The target is an Hpt domain-containing protein from Pseudomonadota.

Target sequence: MSNWLSTMFQGLFAGKQSRPGKLAMSPSVDAEMREVFLAELTEIVQNVEKALVAWRSDFANPTYTRSLTRAFHTLKGSAPVVGATQLAELGLVAEQTAKRAGRKRNPDLAQIEAIEAAVALLPHWLNAMRNNLPVPEATRSVIAALKRSGG

Starting minibinder sequence: SSDDAQRDRDDTLLAVGNLVMKFLKKSFGEPQFATNPEGQALAAELARVEAADLTAEEFYDQVMGVLQAFQVLHEKVEAEMAQ

Folding the sequences together gives this model.
């Protein structure tokens, strides 16, 4: 059993003053926090699927790439709370890719396909986290595709 | 650059603080805490933190302070319900 929240907080705050008192999580509080994250991830999935459909119908409209960027930014920031570091990396590179795609009237096909793959991967992350399954196998290849599409 | 690192750190503090904020709001809405005077006091403190114009670090520190106090209350309430 991991106390991922305590471990992550120690890494975040190494070398700085913290409040007096002890950050300790009971297993039930830790499990409740994970459920809050999974509810957030469910909303992120819904938002990016909607934004992707809209973006494919109007690539020049910056509203849709801004929505994608915002959703991936939220994922990047919150996934480490539950120890999902590869999901956080996916969010980081997907956010960067969506930003670059939004600067173009006609984004590259590679950018579109990589973003679609990232969006398609998120329901598999939900399932894996709910059922304590391994990191979805496609995660590394999707991260790589996102990096290649920007570079 | 040190500016990029600070921004990334601030973003992380806000993301963690916001997730913990959501968790606490949900928790304080549960009957065993909503009818508890200590739970009501912590919910009021959380509302003050949410409304305040804080830096990322101040926001994170204050939200985590409420979380620490909630864990103490959570243990008390669980013990009372087990009796």
């Amino acid at each position: 059993m991991s106390n991922w929240l305590s471990t992550m907080f120690q890494g975040l705050f190494a070398g700085k003053q913290s409040r007096p008192g002890k950050l300790a999580m009971s297993p039930s509080v830790d499990a409740e926090m994970r459920e809050v994250f999974l509810a957030e991830l469910t909303e992120i999935v819904q938002n990016v699927e909607k934004a992707l459909v809209a973006w494919r119908s109007d690539f020049a409209n910056p509203t849709y790439t801004r929505s994608l960027t915002r959703a991936f930014h939220t994922l990047k920031g919150s996934a480490p709370v539950v120890g999902a570091t590869q999901l956080a990396e996916l969010g980081l590179v997907a956010e960067q890719t969506a930003k670059r795609a939004g600067r173009k009237r006609n984004p590259d096909l590679a950018q579109i396909e990589a973003i679609e793959a990232a969006v398609a991967l998120l329901p598999h992350w939900l399932n894996a986290m709910r059922n304590n399954l391994p990191v979805p196998e496609a995660t590394r290849s999707v991260i790589a595709a996102l990096k290649r599409s920007g570079g | 650059s040190s500016d990029d690192a600070q921004r990334d750190r601030d973003d992380t503090l806000l993301a963690v603080g916001n997730l913990v904020m959501k968790f606490l709001k949900k928790s304080f809405g549960e009957p065993q805490f909503a009818t508890n005077p200590e739970g009501q006091a912590l919910a009021a403190e959380l509302a003050r933190v949410e409304a305040a114009d804080l830096t990322a670090e101040e926001f994170y520190d204050q939200v985590m302070g409420v979380l620490q106090a909630f864990q103490v209350l959570h243990e008390k309430v669980e013990a009372e319900m087990a009796q």

All structures and effects on binding described here are computed predictions, plausible as estimates but never measured.

## D11Y/F23R

The double substitution D11Y/F23R is predicted to impair binding relative to the starting design, which serves as the reference and is kept. In the binder's helix 1, D11 rests against target H73, while F23 lies across target V29, E32, M33 and V36. The mutant cannot be placed reliably on the target. Putting a charge on the largely nonpolar surface beneath F23 is a plausible cause, but the two effects are not separated.

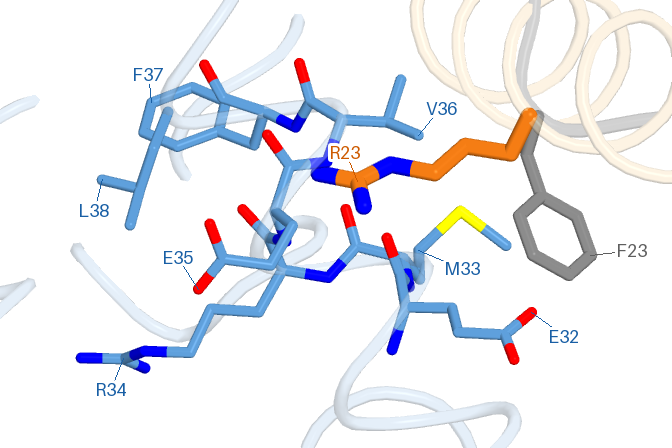
F23R, with the mutant laid onto the reference pose, showing the old side chain in gray, the new one in orange and target residues E32 through L38 in blue. In every panel, a dashed line is a polar contact in that particular model; the text follows the consensus of the predictions, so the two can differ.

## Q68I

In helix 4, Q68I is predicted to diminish binding, and the reference stands. Binder Q68 only grazes target L23, yet with isoleucine there the complex has no dependable arrangement. So marginal a contact does not explain the loss.

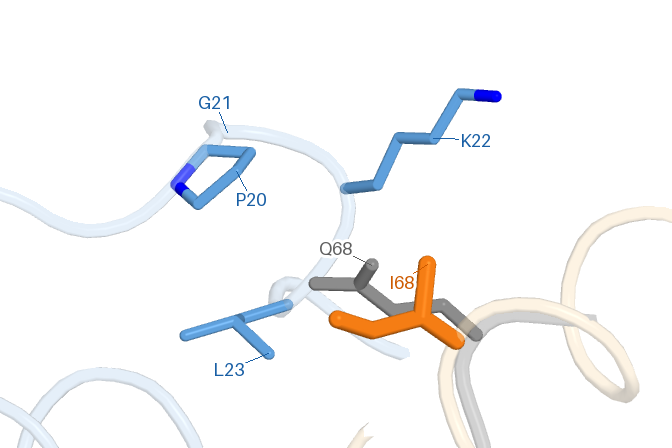
Q68I near target P20, G21, K22 and L23.

## Q68E

Predicted binding is essentially unchanged by Q68E, which is set aside. Glutamate lies more fully against target L23 than glutamine does, but the closer contact brings no evident benefit. The two side chains have nearly the same shape, and the added charge appears to be tolerated.

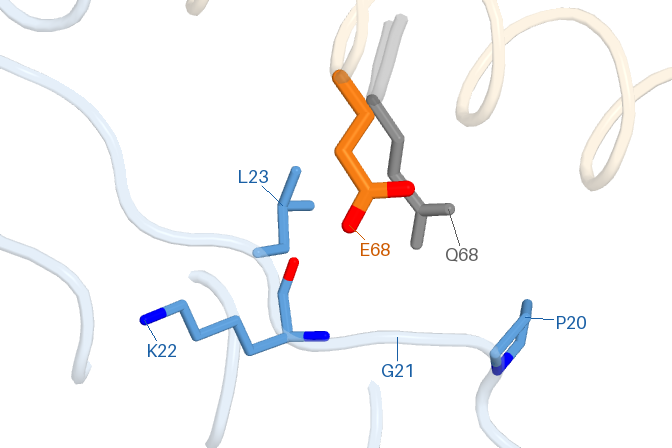
Q68E near target P20, G21, K22 and L23.

## K22R

K22R, in helix 1, is predicted to boost binding greatly. The lysine forms a salt bridge with target E40, whereas the arginine pairs with target E43, a helical turn farther along, and also leans on target V36. Elsewhere, binder D11 gains a backbone hydrogen bond to target H73. Arginine's longer reach and broad guanidinium group probably let it combine charge pairing with packing on this acidic helix. This mutant becomes the reference.

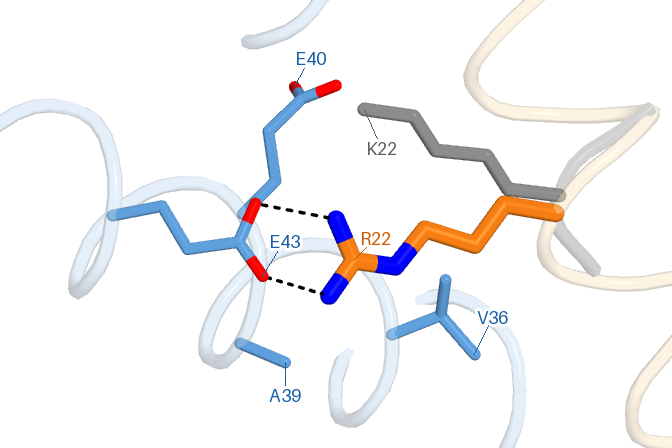
K22R beside target V36, A39, E40 and E43.

## D11E/R22Y

Together, D11E/R22Y are predicted to impair binding severely, and neither is kept. In the reference, binder D11 touches and hydrogen-bonds to target H73, and binder R22 engages target V36 and E43. The mutant's placement is too uncertain to assign contacts. Tyrosine cannot form a salt bridge, which makes R22Y the likelier cause, although the longer acid at position 11 may contribute.

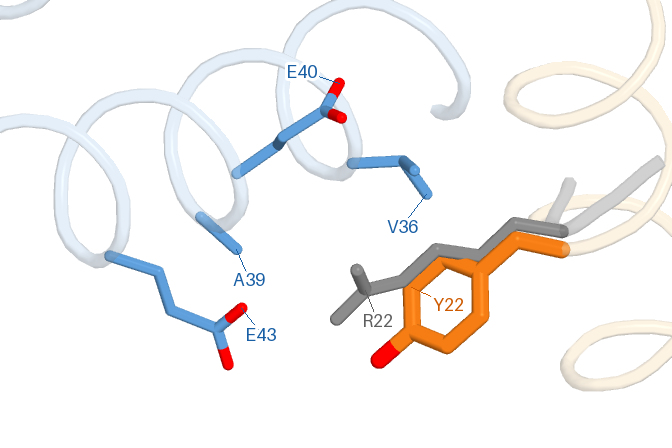
R22Y beside target V36, A39, E40 and E43.

## L19F/F23M

The helix 1 pair L19F/F23M is predicted to diminish binding sharply, leaving the reference in place. Binder L19 nestles among target M33, V36, F37, S78 and V81, and binder F23 covers the adjoining patch from target V29 to V36. No well-defined complex emerges for the mutant. Both replacements are hydrophobic, so shape presumably matters: a ring may crowd the leucine's site, and methionine may cover less of the neighboring surface.

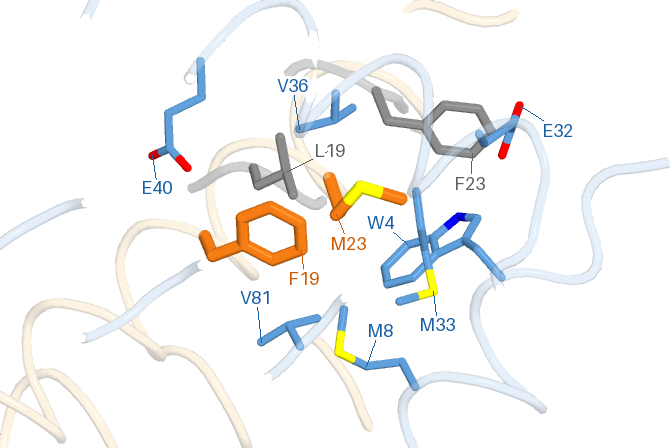
L19F/F23M among target W4, M8, E32, M33, V36, E40 and V81.

## L67I/Q68I

Introducing L67I/Q68I into helix 4 is predicted to impair binding, so the mutant is dropped. Binder position 67 trades a glancing contact with target L23 for an equally faint one with M33, and position 68 has no consistent partner before or after. These contacts explain little. Isoleucine branches close to the backbone and may suit this helix less well than the residues it replaces.

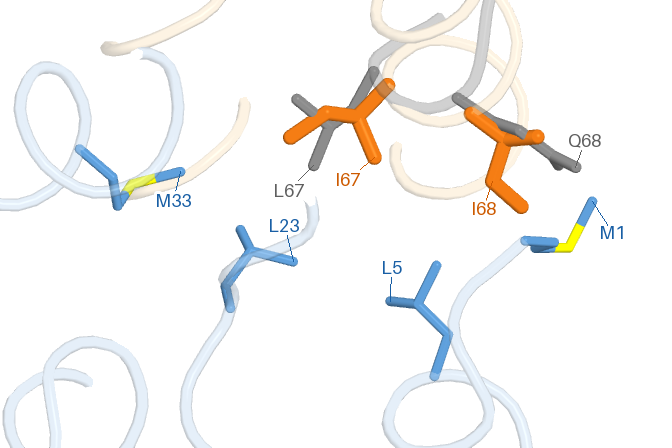
L67I/Q68I with target M1, L5, L23 and M33.

## D8P/Q71H

D8P/Q71H is predicted to diminish binding greatly and is not carried forward. In the reference, binder D8 forms a salt bridge with target K76, despite the like charge of target E95 nearby, and binder Q71 lies against target M25. The mutant has no trustworthy docked position. Proline removes the charge and may distort helix 1, while histidine may fit poorly beside M25; either could account for the loss.

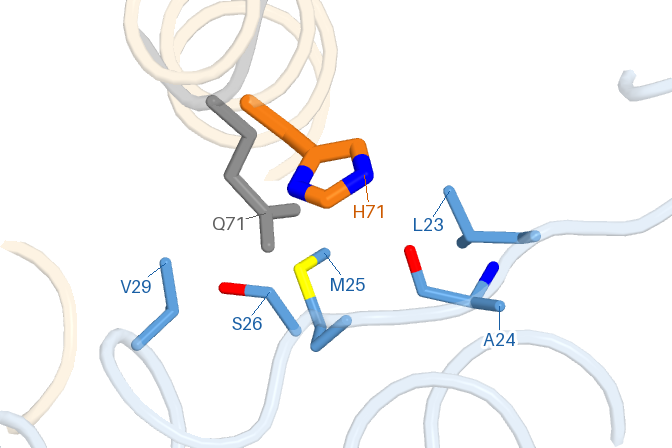
Q71H with target L23, A24, M25, S26 and V29.

## D11L/Y60H

The combination D11L/Y60H is predicted to improve binding, giving a new reference. Binder L11 preserves both the packing and the backbone hydrogen bond that aspartate makes with target H73. In helix 4, Y60 contacts target F13, whereas H60 finds no lasting partner, and the binder shifts on the target. Leucine may offer the H73 ring a better nonpolar surface, but the gain cannot be assigned to either substitution alone.

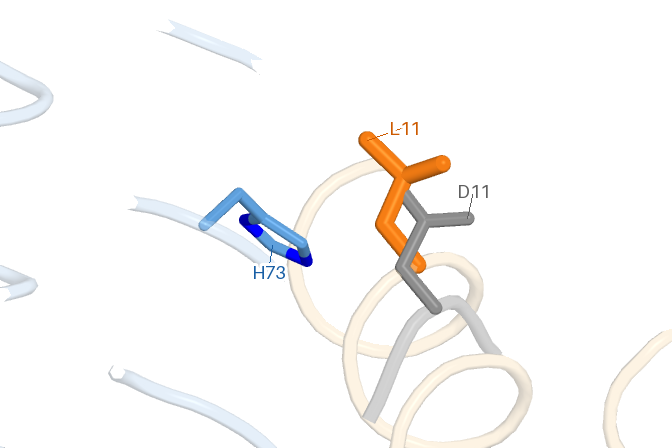
D11L next to target H73.

## L67I/F70M

L67I/F70M is predicted to impair binding strongly, and the reference is retained. Binder L67 now sits against target M33, which isoleucine scarcely reaches. Neither residue at binder position 70 engages the target consistently. The binder moves, and its R22 picks up a contact with target E40. Weaker packing against M33 is a reasonable explanation, though losing F70 could also disturb the binder's own fold.

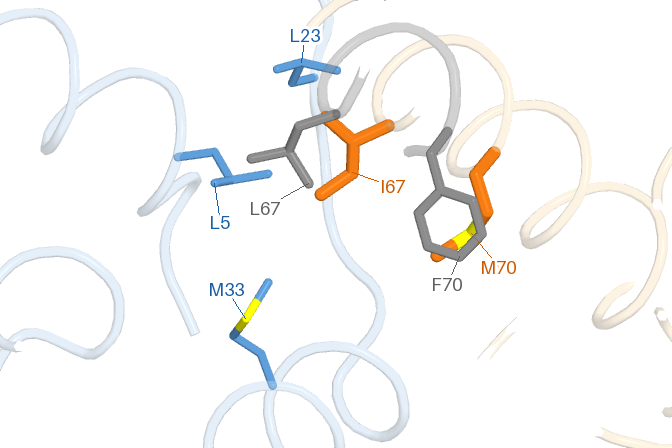
L67I/F70M with target L5, L23 and M33.

## Q71S

On its own, Q71S is predicted to diminish binding by a wide margin, so glutamine stays. Binder Q71 spans target M25 and V29. Serine keeps M25 but meets target L23 instead of V29 as the complex rearranges. The short side chain probably cannot bridge the target's loop and the helix that follows it.

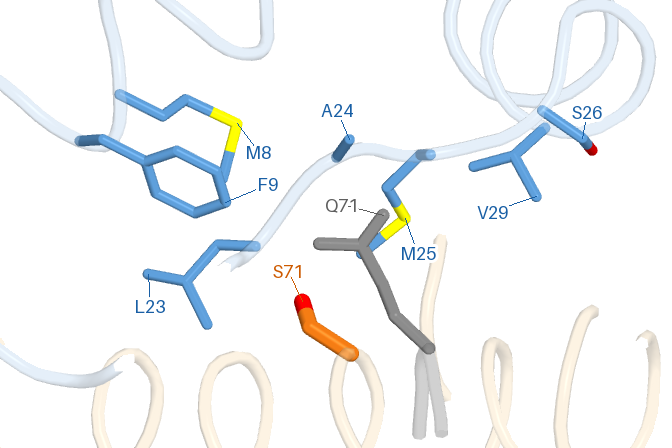
Q71S with target M8, F9, L23 through S26, and V29.

## E38D/L67F/Q68E

The triple substitution E38D/L67F/Q68E is predicted to boost binding, and the mutant takes over as the reference. Where binder L67 meets only target M33, phenylalanine reaches L23, M25, V29 and M33, a nonpolar cluster well suited to a broad ring. Binder E68 remains peripheral, brushing target M8 as well as L12.

In helix 3, E38 has no regular partner, but D38 hydrogen-bonds to target S2, including its backbone, and to W4, while resting against W4 and L5. The binder resettles, bringing its L42 onto target L5 and F9 and its E45 onto F9. This mutant alone does not show which set of contacts matters more.

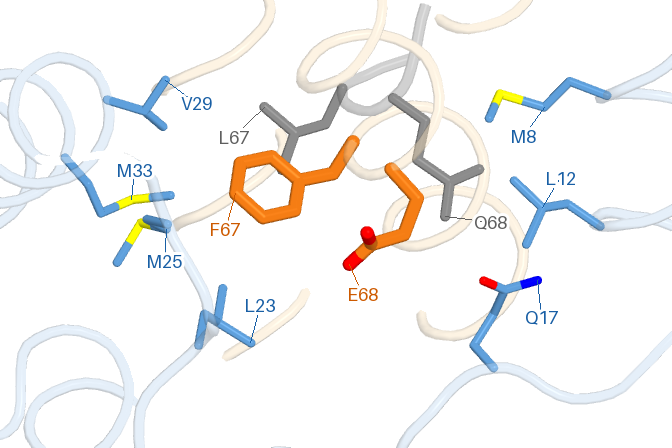
L67F/Q68E among target M8, L12, Q17, L23, M25, V29 and M33.

## F67I

F67I is predicted to impair binding severely, and phenylalanine is retained. Of the target cluster L23, M25, V29 and M33, isoleucine holds only M25. The binder also shifts, and its D38 loses the hydrogen bonds to target S2 and W4. Because this substitution is made alone, it shows that the prediction depends heavily on position 67, probably because the ring fills a space that isoleucine cannot.

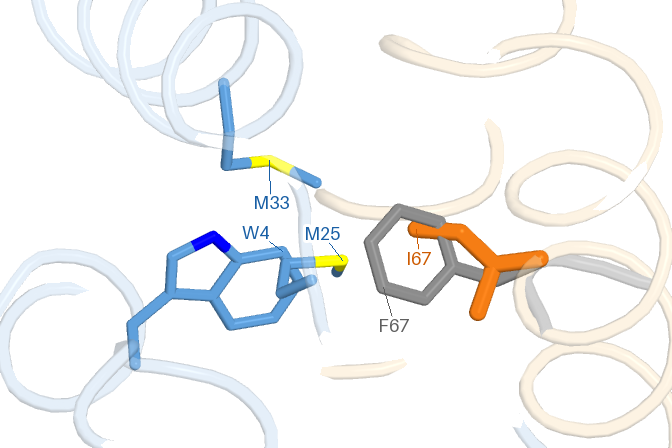
F67I with target W4, M25 and M33, the reference binder laid onto the mutant's pose.

## E30S/E45D

With E30S/E45D, predicted binding stays about level, and the reference is unchanged. Serine removes a binder loop charge that sits unfavorably near target E32, while the shorter acid at position 45 gives up target F9. In the altered pose, binder V16 meets target P20, and binder D38 loses its hydrogen bonds to the target. These changes may cancel, or each may matter little.

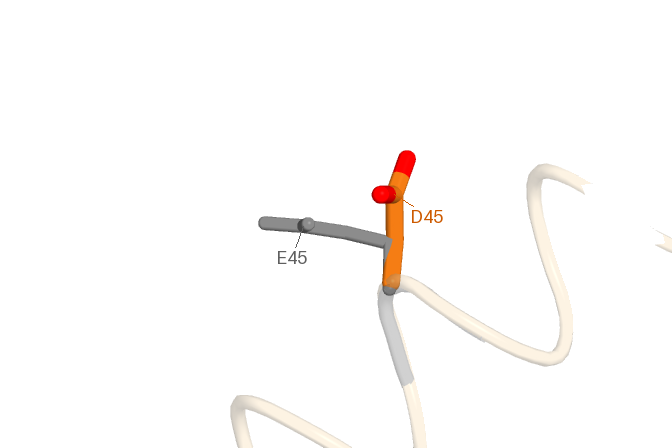
E45D, with the reference binder laid onto the mutant's pose and no target residue close enough to draw.

## D38E/D61E

D38E/D61E is predicted to leave binding much as it is, and is not adopted. Binder E38 makes none of aspartate's contacts with target S2, W4 and L5, and position 61 loses a faint contact with target Q17. Binder L42 and E45 also disengage from the target. That all this costs so little suggests that helix 3 contributes weakly, and supports L67F as the main source of the earlier triple mutant's gain.

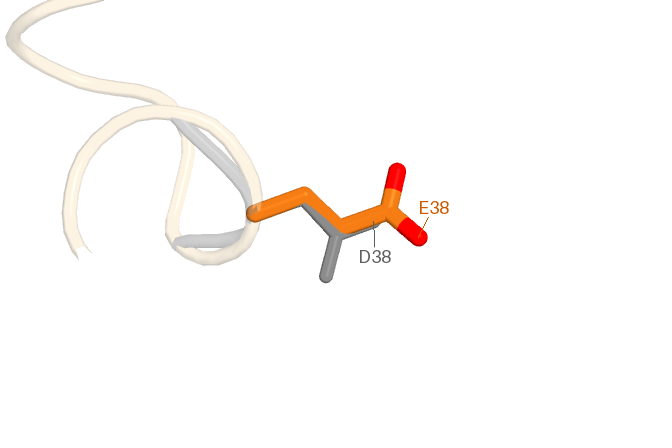
D38E, with the reference binder laid onto the mutant's pose and no target residue near enough to show.

## R9L

No appreciable change in binding is predicted for R9L, so the reference keeps arginine. Neither side chain at this helix 1 position maintains a contact with the target, which is consistent with its indifference to losing a charge.

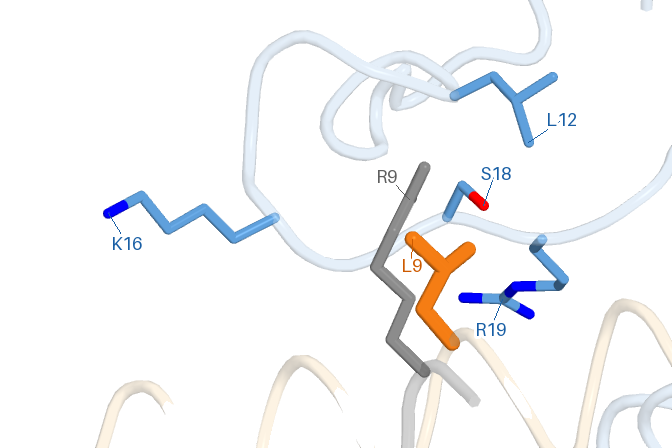
R9L near target L12, K16, S18 and R19.

## M21S/E68A/Q71L

M21S/E68A/Q71L is predicted to diminish binding and is discarded. Binder L71 contacts target M25 and V29 but cannot reproduce glutamine's hydrogen bond to the backbone of target A24. Binder position 21 has no stable target contact in either form, and position 68 swaps light contacts with target M8 and L12 for one with L23. As the binder moves, its K26 meets target E32 and its D38 loses the hydrogen bonds to target S2 and W4. The missing amide at position 71 is a plausible cause, though it is not isolated here.

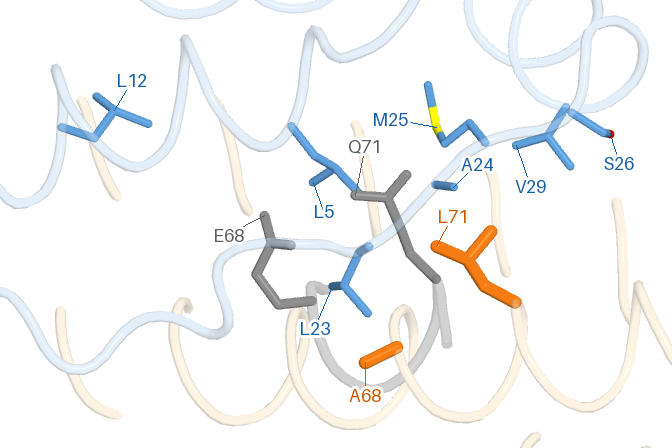
E68A/Q71L with target L5, L12, L23 through S26, and V29.

## The best design and what the target favors

The best design of the series carries D11L/K22R/E38D/Y60H/L67F/Q68E, which together are predicted to improve binding greatly over the start, with a confidently modelled interface.

Final sequence: SSDDAQRDRDLTLLAVGNLVMRFLKKSFGEPQFATNPDGQALAAELARVEAADLTAEEFHDQVMGVFEAFQVLHEKVEAEMAQ

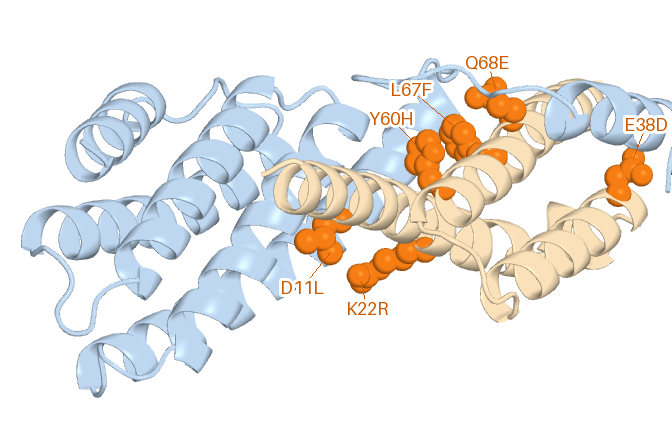
The whole final complex, with the target in pale blue, the binder in pale orange and the side chains that differ from the start as orange spheres.

The predictions favor an interface carried by binder helices 1 and 4. On helix 1, they favor leucine at 19, fitted among target M33, V36, F37, S78 and V81, and phenylalanine at 23 over the adjoining surface, although neither position is varied alone. Arginine at 22, reaching target E43, is strongly preferred to lysine. Leucine at 11 against target H73 and an acid at 8 facing target K76 have more tentative support, drawn from combined substitutions.

On helix 4, the predictions favor a large aromatic side chain at 67, spanning target L23, M25, V29 and M33. At 71 they favor glutamine, which can both cover target M25 and hydrogen-bond to the backbone of A24. Binder positions 9, 30, 38, 45 and 61 tolerate the changes tried, even when modelled hydrogen bonds disappear.

The clearest things to avoid are isoleucine at 67 or 68 and serine at 71. Mutants that put proline at 8, a ring at 19, tyrosine at 22, or arginine or methionine at 23 are also predicted to impair binding. Hydrophobicity alone appears insufficient for this target: its nonpolar patches call for side chains of matching shape and reach, with well-placed polar groups at their edges.